# An antibody Fv against the helical face of lamprey macrophage migration inhibitory factor

The binder covered a surface of lamprey (Petromyzontidae) macrophage migration inhibitory factor formed mainly by two helices and the loop following the first. Leucines and alanines gave this face a nonpolar patch, with acidic residues and lysines around it.

Target sequence: MPTFVIHTNVSADRVSASVHDEVTALVAKALGKPVQYVAVHVVPGQLMSFGGTKEPCALAHLSSIGKISPAENKKYSALLSEAMNTHLGIPKDRMYIAFHNQDPANVGWNGSTFA

Starting antibody Fv: VH: QVQLQQSGAELMKPGASVKISCKATGYTYTFPANEWVKQRPGHGLEWIGEIWPSVGVTNYNEKFKGKATFTADTSSNTAYMQLSSLTSEDSAVYYCARLYFSAKKSETYWGQGTSVTVSS VL: DIKMTQSPSSMYASLGERVTITCKASQDISFFVSWFQQKPGKSPKTLIYRGNNLYDGVPSRFSGSGSGQDYSLTISSLEYEDMGIYYCLQDIMFRSTFGSGTKLEIK

This is the structural model for those sequences.
């Protein structure tokens, strides 16, 4: 069920063609989850600011059933912020990533939950 | 066109330290980890650990914590592994590799190997 | 760390024979397995990634299969050039483990 969602003011034509594939692989490997359950959503061209300015920036969320902890999140932050800098050109200090540990009962898929 | 070039063979004494380099040339992704692999004569491949050069994240096989230390110089696109307190059990060929496995494709590159021989 | 139990450790097979090598992980590794071939004195060569994806330039007689903890590499019709040592590798959660290797020799 891992999901990664990123909203950015970077325009769609500047988004790397490989970003979804590479972020999917990174998230799946890092969390030890099947690639077929990973969802990646890049939302470009948004009206956004960071620190009161409109230079390239982003707001992101990584959600998972388990594998979310303080020590692991530090590694995810490093790797995901580098990937976003590489693929979207977003400075690492102009983005936030929120990490969400989900209860299996609170995630629906295929007409049921993961409980 | 992508190549991983490792430093040359090393003949070392017990208790010494050695530093092996792995330079990437040609087009490379800065994102993939640089992997380090040990192979003793007549033995299989053993994962030592990895470094993600652009962010400095390191991950070690527990067996090699305290033995191996990884660094990288992104300006020269070179990764390093230092082996400390060498013993005869450290005599092996050491490979570096960049192994990128995405959901739909992969790109893999291996260095030529660096022979380390520890003798008195 | 995740243990990878690879079997057999060695085998002899005839040209044209179907060959299967297996790896069992100590936990679910969700298709994060790759397969490598190593020739004497050479660096390993990638055959299969993500459990069942054929690496570019690898002959179609090679295939990967499996799920969960159990994975296999199959050579549908053995050729002389397939002699060597085969390794599986799991690479989840920033920790990688090779199988112990399978030496494949042709009669």
């Amino acid at each position: 069920m891992p999901t990664f969602v990123i909203h950015t003011n970077v325009s769609a034509d500047r988004v790397s063609a490989s970003v979804h594939d590479e972020v999917t692989a990174l998230v799946a490997k890092a969390l030890g989850k099947p690639v077929q359950y990973v969802a990646v959503h890049v939302v470009p061209g948004q009206l956004m600011s960071f620190g009161g300015t409109k230079e390239p920036c982003a707001l992101a969320h990584l959600s998972s059933i388990g594998k979310i902890s303080p020590a692991e999140n530090k590694k995810y932050s490093a790797l995901l912020s580098e990937a976003m800098n590489t693929h979207l050109g977003i400075p690492k200090d102009r983005m936030y990533i929120a990490f969400h540990n989900q209860d299996p009962a609170n995630v629906g898929w295929n007409g049921s939950t993961f409980a | 066109q992508v190549q991983l070039q490792q430093s040359g063979a090393e003949l070392m004494k017990p208790g010494a330290s050695v530093k092996i380099s792995c330079k990437a040339t040609g087009y490379t992704y800065t994102f993939p980890a640089n992997e380090w692999v040990k192979q003793r004569p007549g033995h299989g491949l053993e994962w030592i650990g990895e470094i993600w050069p652009s962010v400095g994240v390191t991950n070690y096989n527990e067996k090699f914590k305290g033995k191996a230390t990884f660094t990288a110089d992104t300006s020269s696109n070179t990764a390093y592994m230092q082996l400390s307190s060498l013993t005869s059990e450290d005599s092996a060929v050491y490979y570096c590799a960049r192994l990128y496995f995405s959901a739909k494709k992969s790109e893999t590159y291996w260095g030529q190997g660096t022979s380390v021989t520890v003798s008195s | 760390d995740i243990k990878m139990t690879q079997s057999p450790s060695s085998m002899y097979a005839s040209l044209g024979e179907r060959v299967t090598i297996t790896c069992k992980a100590s936990q679910d590794i969700s298709f994060f397995v790759s397969w490598f071939q190593q020739k004497p004195g050479k660096s390993p060569k990638t055959l299969i990634y993500r459990g069942n994806n054929l690496y570019d330039g690898v002959p179609s007689r090679f295939s990967g299969s499996g799920s969960g903890q159990d994975y296999s590499l199959t050579i549908s019709s053995l050729e002389y050039e397939d002699m060597g040592i085969y390794y599986c590798l799991q690479d989840i959660m920033f920790r990688s483990t090779f199988g112990s290797g399978t030496k494949l020799e042709i009669k």

All structures and outcomes described here were computed predictions, and none was checked by experiment. Binder residues carry the label HC (heavy chain) or LC (light chain), and numbering runs sequentially along each chain. Each step was compared with the template, meaning the best design up to that point.

## Step 1: HC F to A at position 31

Predicted binding to the target, given F to A at HC position 31, dropped. In the first heavy-chain binding loop, HC F31 had rested against target L26 and A83, bridging the helices. The alanine variant could not be placed reliably on the target, plausibly because a methyl group was too small to cover that nonpolar patch. The starting design remained the template.

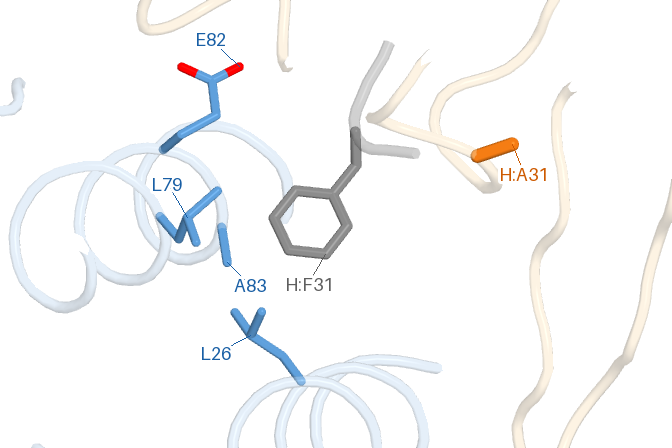
HC F to A at position 31 is overlaid on the template's pose, with the old side chain in gray, the new one in orange and target L26, L79, E82 and A83 in blue. Each close-up shows one of several predicted models, with close polar atoms joined by dashes; some don't hold up in repeat predictions, and the text doesn't count them.

## Step 2: HC F to I at position 31

Taken on its own, F to I at HC position 31 appeared to favor binding in the model. Isoleucine gave up target L26, kept A83 and reached E82. Elsewhere, HC T30 met target T86, while target K29 gained a contact with HC W52 and a backbone hydrogen bond from LC D91. Set beside alanine and phenylalanine, the result suggested that a medium-sized, branched hydrophobic residue fitted this spot best. The variant became the template.

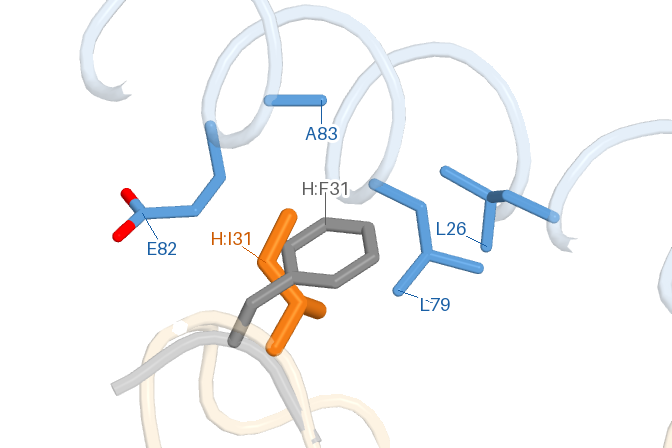
HC F to I at position 31 is shown with target L26, L79, E82 and A83.

## Step 3: HC Y to K at position 29

By prediction, Y to K at HC position 29 was likely a major setback. HC Y29, in the same loop, had lain against target E22, and with lysine no dependable binding arrangement emerged. A positive charge might seem a natural partner for glutamate, but in this template it apparently did not make up for the ring's broad packing surface. The template was kept.

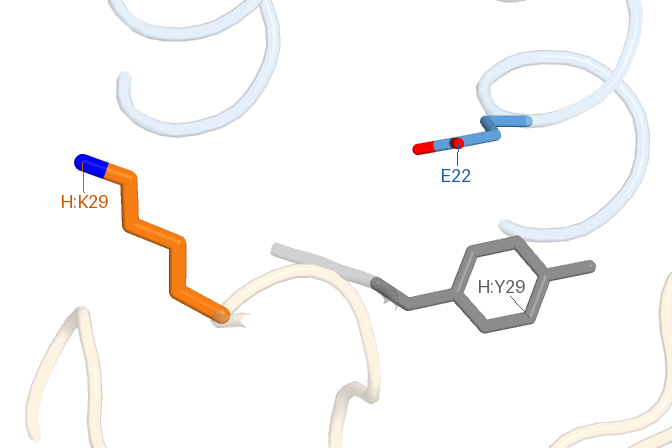
HC Y to K at position 29 is overlaid on the template's pose beside target E22.

## Step 4: HC F to L at position 101

Here F to L at HC position 101 lowered predicted binding. HC F101, in the third heavy-chain loop, had leaned on target K29, whose long hydrocarbon stem offered a surface for a ring. The leucine variant's position on the target was uncertain, so there were no new contacts to explain the decline. The template again stood.

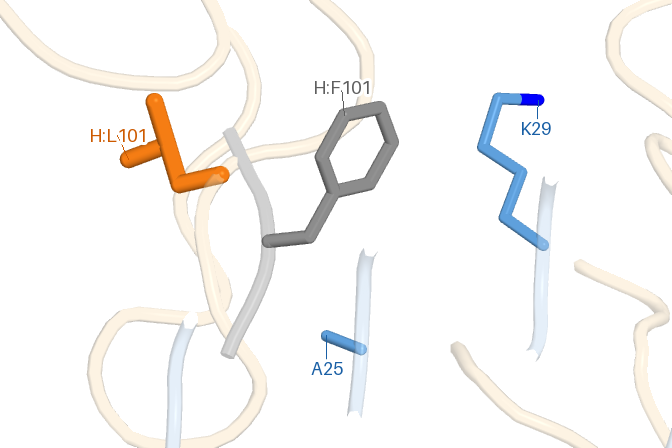
HC F to L at position 101 is overlaid on the template's pose near target A25 and K29.

## Step 5: HC Y to K at position 29 and F to L at 101; LC F to W at 32 and M to G at 93

Modelled binding, given HC Y to K at position 29, HC F to L at position 101, LC F to W at position 32 and LC M to G at position 93, rose. In the first light-chain loop, LC W32 retained the packing against target A28 and K29 and added a hydrogen bond to the backbone of target K33. Tryptophan has a ring NH to donate, which phenylalanine lacks. In the third light-chain loop, LC G93 preserved the backbone-to-backbone bond with target K29 and formed further backbone hydrogen bonding to that residue.

HC L101 lay against target K29 as phenylalanine had. HC K29 only grazed target E22, T86 and H87, and HC T30 shifted from target T86 to E22. Since each HC substitution had lost ground alone, the new LC hydrogen bonds may have compensated, although no single substitution could be credited. All four entered the template.

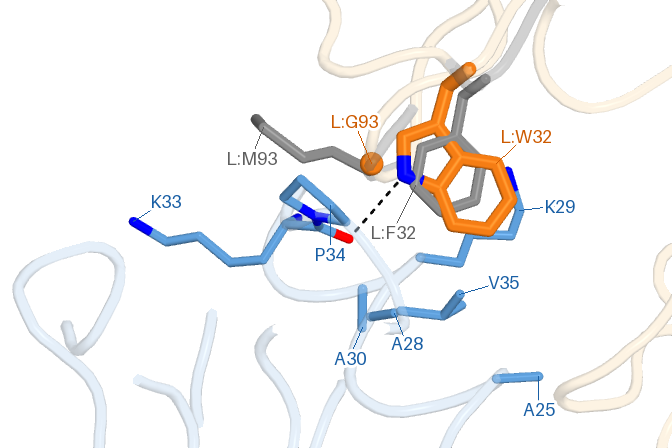
LC F to W at position 32 and M to G at position 93 are shown with target residues including A28, K29, K33 and V35.

## Step 6: HC V to H at position 55

On its own, V to H at HC position 55 appeared to disfavor computed binding. HC V55, in the second heavy-chain loop, had touched target A78 and E82. Histidine kept E82, lost A78 and hydrogen-bonded to target K92. In addition, HC V57 reached target L79, HC L101 reached target A25, and HC K104 formed a salt bridge with target D21.

These gains did not explain the decline. One possibility was that a bulky polar ring was costly to fit so close to the helix. Valine stayed in the template.

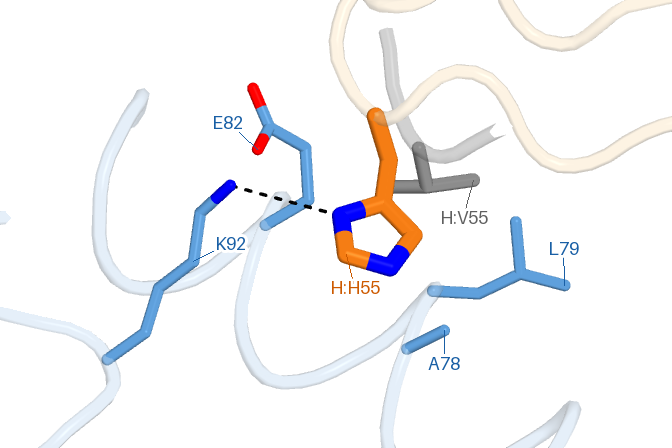
HC V to H at position 55 is shown with target A78, L79, E82 and K92.

## Step 7: LC F to R at position 94

F to R at LC position 94 was predicted to be a severe setback. LC F94 had nestled among target A30, K75, Y76 and L79, spanning both helices. With arginine, the model gave no trustworthy complex. Placing a positive charge in a largely nonpolar site beside a lysine was probably unfavorable, and the substitution was not retained.

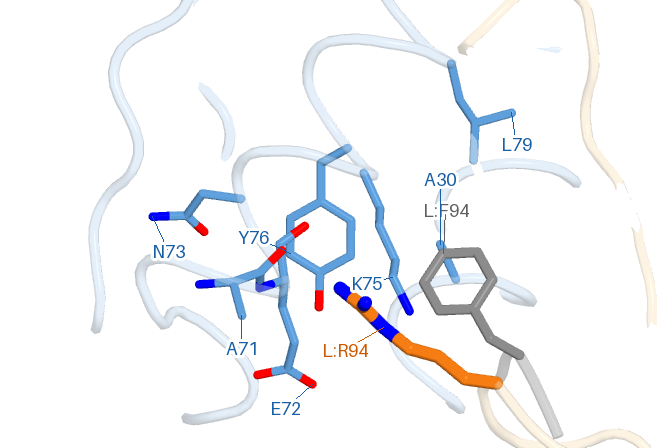
LC F to R at position 94 is overlaid on the template's pose among target residues including A30, K75, Y76 and L79.

## Step 8: HC V to A at position 55

Here V to A at HC position 55 raised expected binding. Alanine exchanged target A78 for L79 while staying against E82. HC V57 also met target L79, but it had done so with histidine too, so that contact alone could not account for the gain. The order of alanine, then valine, then histidine suggested that a small residue let the loop settle against the helix. Alanine was carried forward.

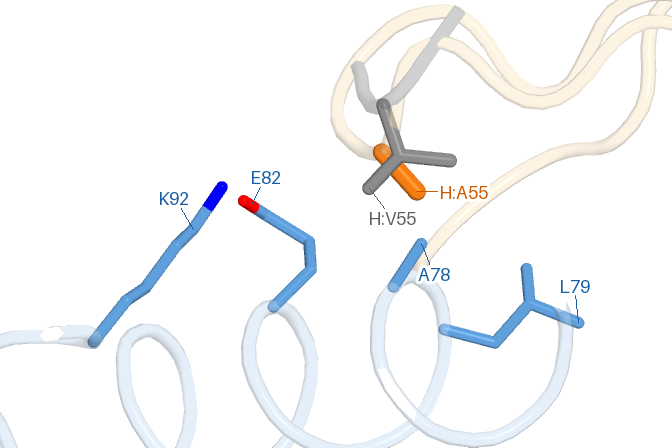
HC V to A at position 55 is shown with target A78, L79, E82 and K92.

## Step 9: HC T to R at position 108

Predicted binding, given T to R at HC position 108, stayed about level. Neither residue, near the end of the third heavy-chain loop, made a lasting contact with the target, which probably explained why the added charge mattered so little. The template kept threonine.

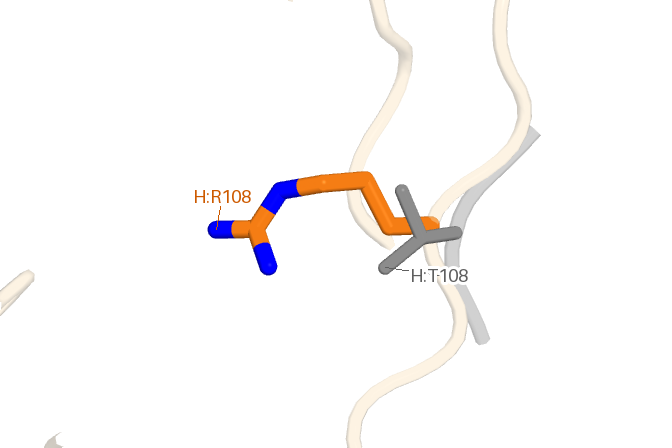
HC T to R at position 108 is shown, with no target residue close enough to draw.

## Step 10: LC S to A at position 30, D to Y at 91 and I to V at 92

Taken together, the LC substitutions S to A at position 30, D to Y at position 91 and I to V at position 92 appeared to favor modelled binding. LC A30 touched target K33 as well as P34, which serine had already reached. LC Y91 kept the backbone hydrogen bond to target K29 and also packed against it, while HC W52 lost its contact with that lysine. LC V92 sat against target G32, as isoleucine had.

Better nonpolar coverage of target K29 and the adjoining loop was a reasonable explanation, though the individual contributions were not separated. All three substitutions joined the template.

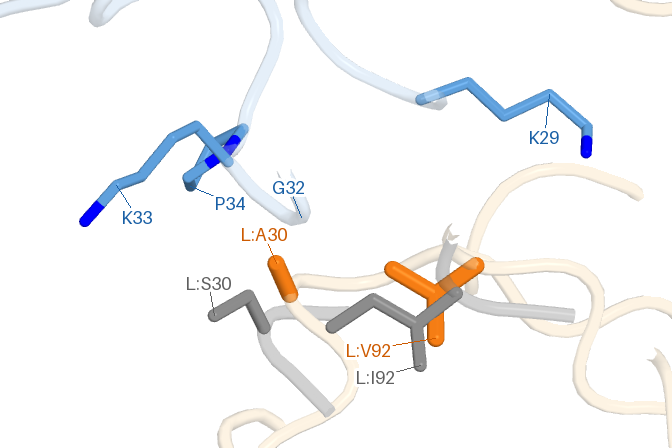
LC S to A at position 30 and I to V at position 92 are shown with target K29, G32, K33 and P34.

## Step 11: HC W to M at position 52, L to H at 101 and K to L at 104; LC W to I at 32

The combination of HC W to M at position 52, HC L to H at position 101, HC K to L at position 104 and LC W to I at position 32 was, as computed, likely a large setback. In the template, HC W52 had covered target L26 and L79, HC L101 had touched target K29, and HC K104 had formed a salt bridge with target D21. LC W32 had lain against target A28, K29 and V35 while bonding to the backbone of K33.

No convincing placement was found for the variant. Removing two large rings and a charge partner presumably weakened several areas at once, but no one substitution could be blamed. None was kept.

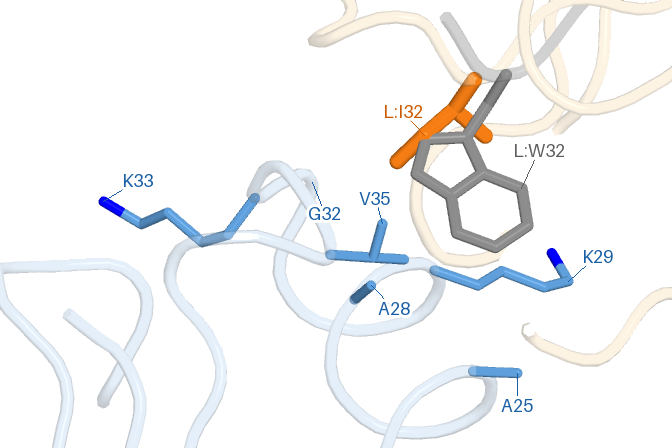
LC W to I at position 32 is shown with target residues including A28, K29, K33 and V35.

## Step 12: HC L to W at position 101; LC A to V at 30 and G to L at 93

Here HC L to W at position 101, LC A to V at position 30 and LC G to L at position 93 sharply lowered predicted binding. Each larger residue preserved its predecessor's contacts, with HC W101 adding target A25 and LC L93 adding target L31. The losses lay elsewhere: LC F31 left target P34, LC R50 left target V35, and LC Y91 no longer packed against target K29. The combined bulk may have pushed the light chain out of its close fit. The template was unchanged.

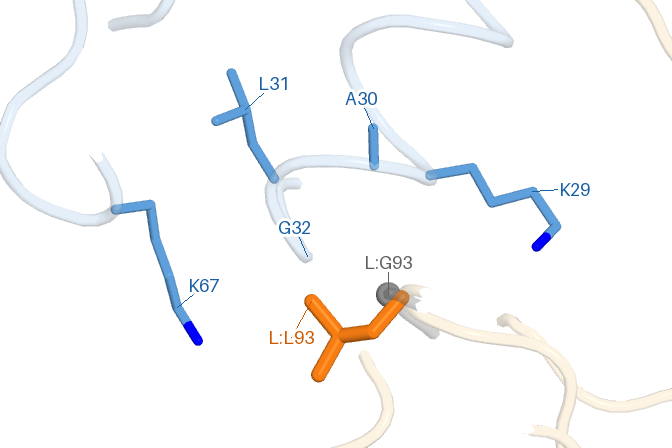
LC G to L at position 93 is shown with target K29, A30, L31, G32 and K67.

## Step 13: LC F to L at position 94

Computed binding, given F to L at LC position 94, dropped. Leucine held on to target K75 but lost A30, Y76 and L79. It did less harm than arginine had, yet nonpolar character alone seemed insufficient, and the site apparently called for the reach and flat face of the ring. Phenylalanine stayed.

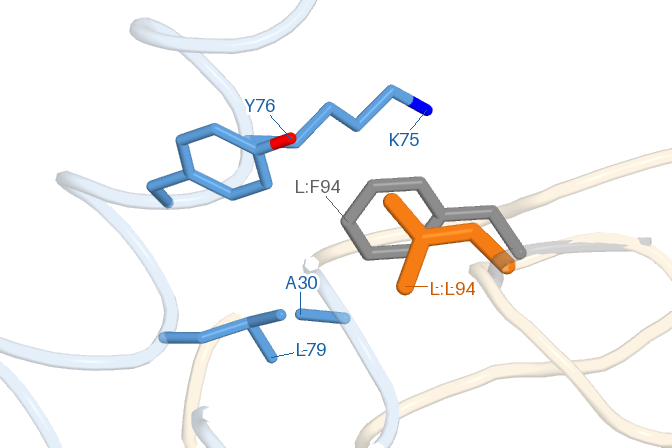
LC F to L at position 94 is shown with target A30, K75, Y76 and L79.

## Step 14: HC T to L at position 30

Taken alone, T to L at HC position 30 appeared roughly binding-neutral in the model. Both residues rested against target E22, and leucine's extra hydrocarbon found no new partner. Threonine remained in the template.

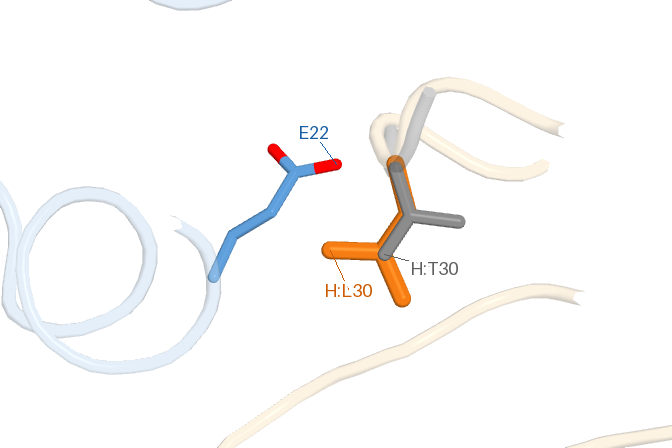
HC T to L at position 30 is shown beside target E22.

## The final design and what the target favored

The best design overall was the template from step 10, which was predicted to bind far better than the starting Fv. It carried the substitutions from steps 2, 5, 8 and 10.

Final sequence: VH: QVQLQQSGAELMKPGASVKISCKATGYTKTIPANEWVKQRPGHGLEWIGEIWPSAGVTNYNEKFKGKATFTADTSSNTAYMQLSSLTSEDSAVYYCARLYLSAKKSETYWGQGTSVTVSS VL: DIKMTQSPSSMYASLGERVTITCKASQDIAFWVSWFQQKPGKSPKTLIYRGNNLYDGVPSRFSGSGSGQDYSLTISSLEYEDMGIYYCLQYVGFRSTFGSGTKLEIK

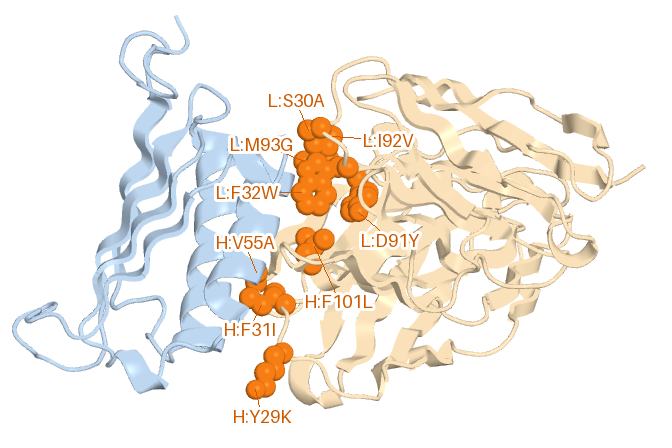
The whole final complex is shown with the target in pale blue, the binder in pale orange and the side chains that differ from the start as orange spheres.

Across the helices, the predictions favored nonpolar side chains matched in size to their sites: an aromatic ring at LC 94, a medium branched residue at HC 31 and a small one at HC 55. HC W52 covered target L26 and L79, while polar contacts linked HC N59 to target K75 and HC K104 to target D21, though none of these was tested alone.

Around target K29 and the following loop, the favored design combined packing from HC L101, LC W32 and LC Y91 with hydrogen bonds involving the backbone, and had compact residues at LC 30, 92 and 93. That evidence came from grouped substitutions, and context mattered, since HC K29 and HC L101 were unfavorable singly but tolerated in combination.

The predictions argued against charge or a smaller aliphatic residue at LC 94, alanine at HC 31 and a bulky polar ring at HC 55. They also disfavored enlarging HC 101, LC 30 and LC 93 together, or replacing HC W52, HC L101, HC K104 and LC W32 at once.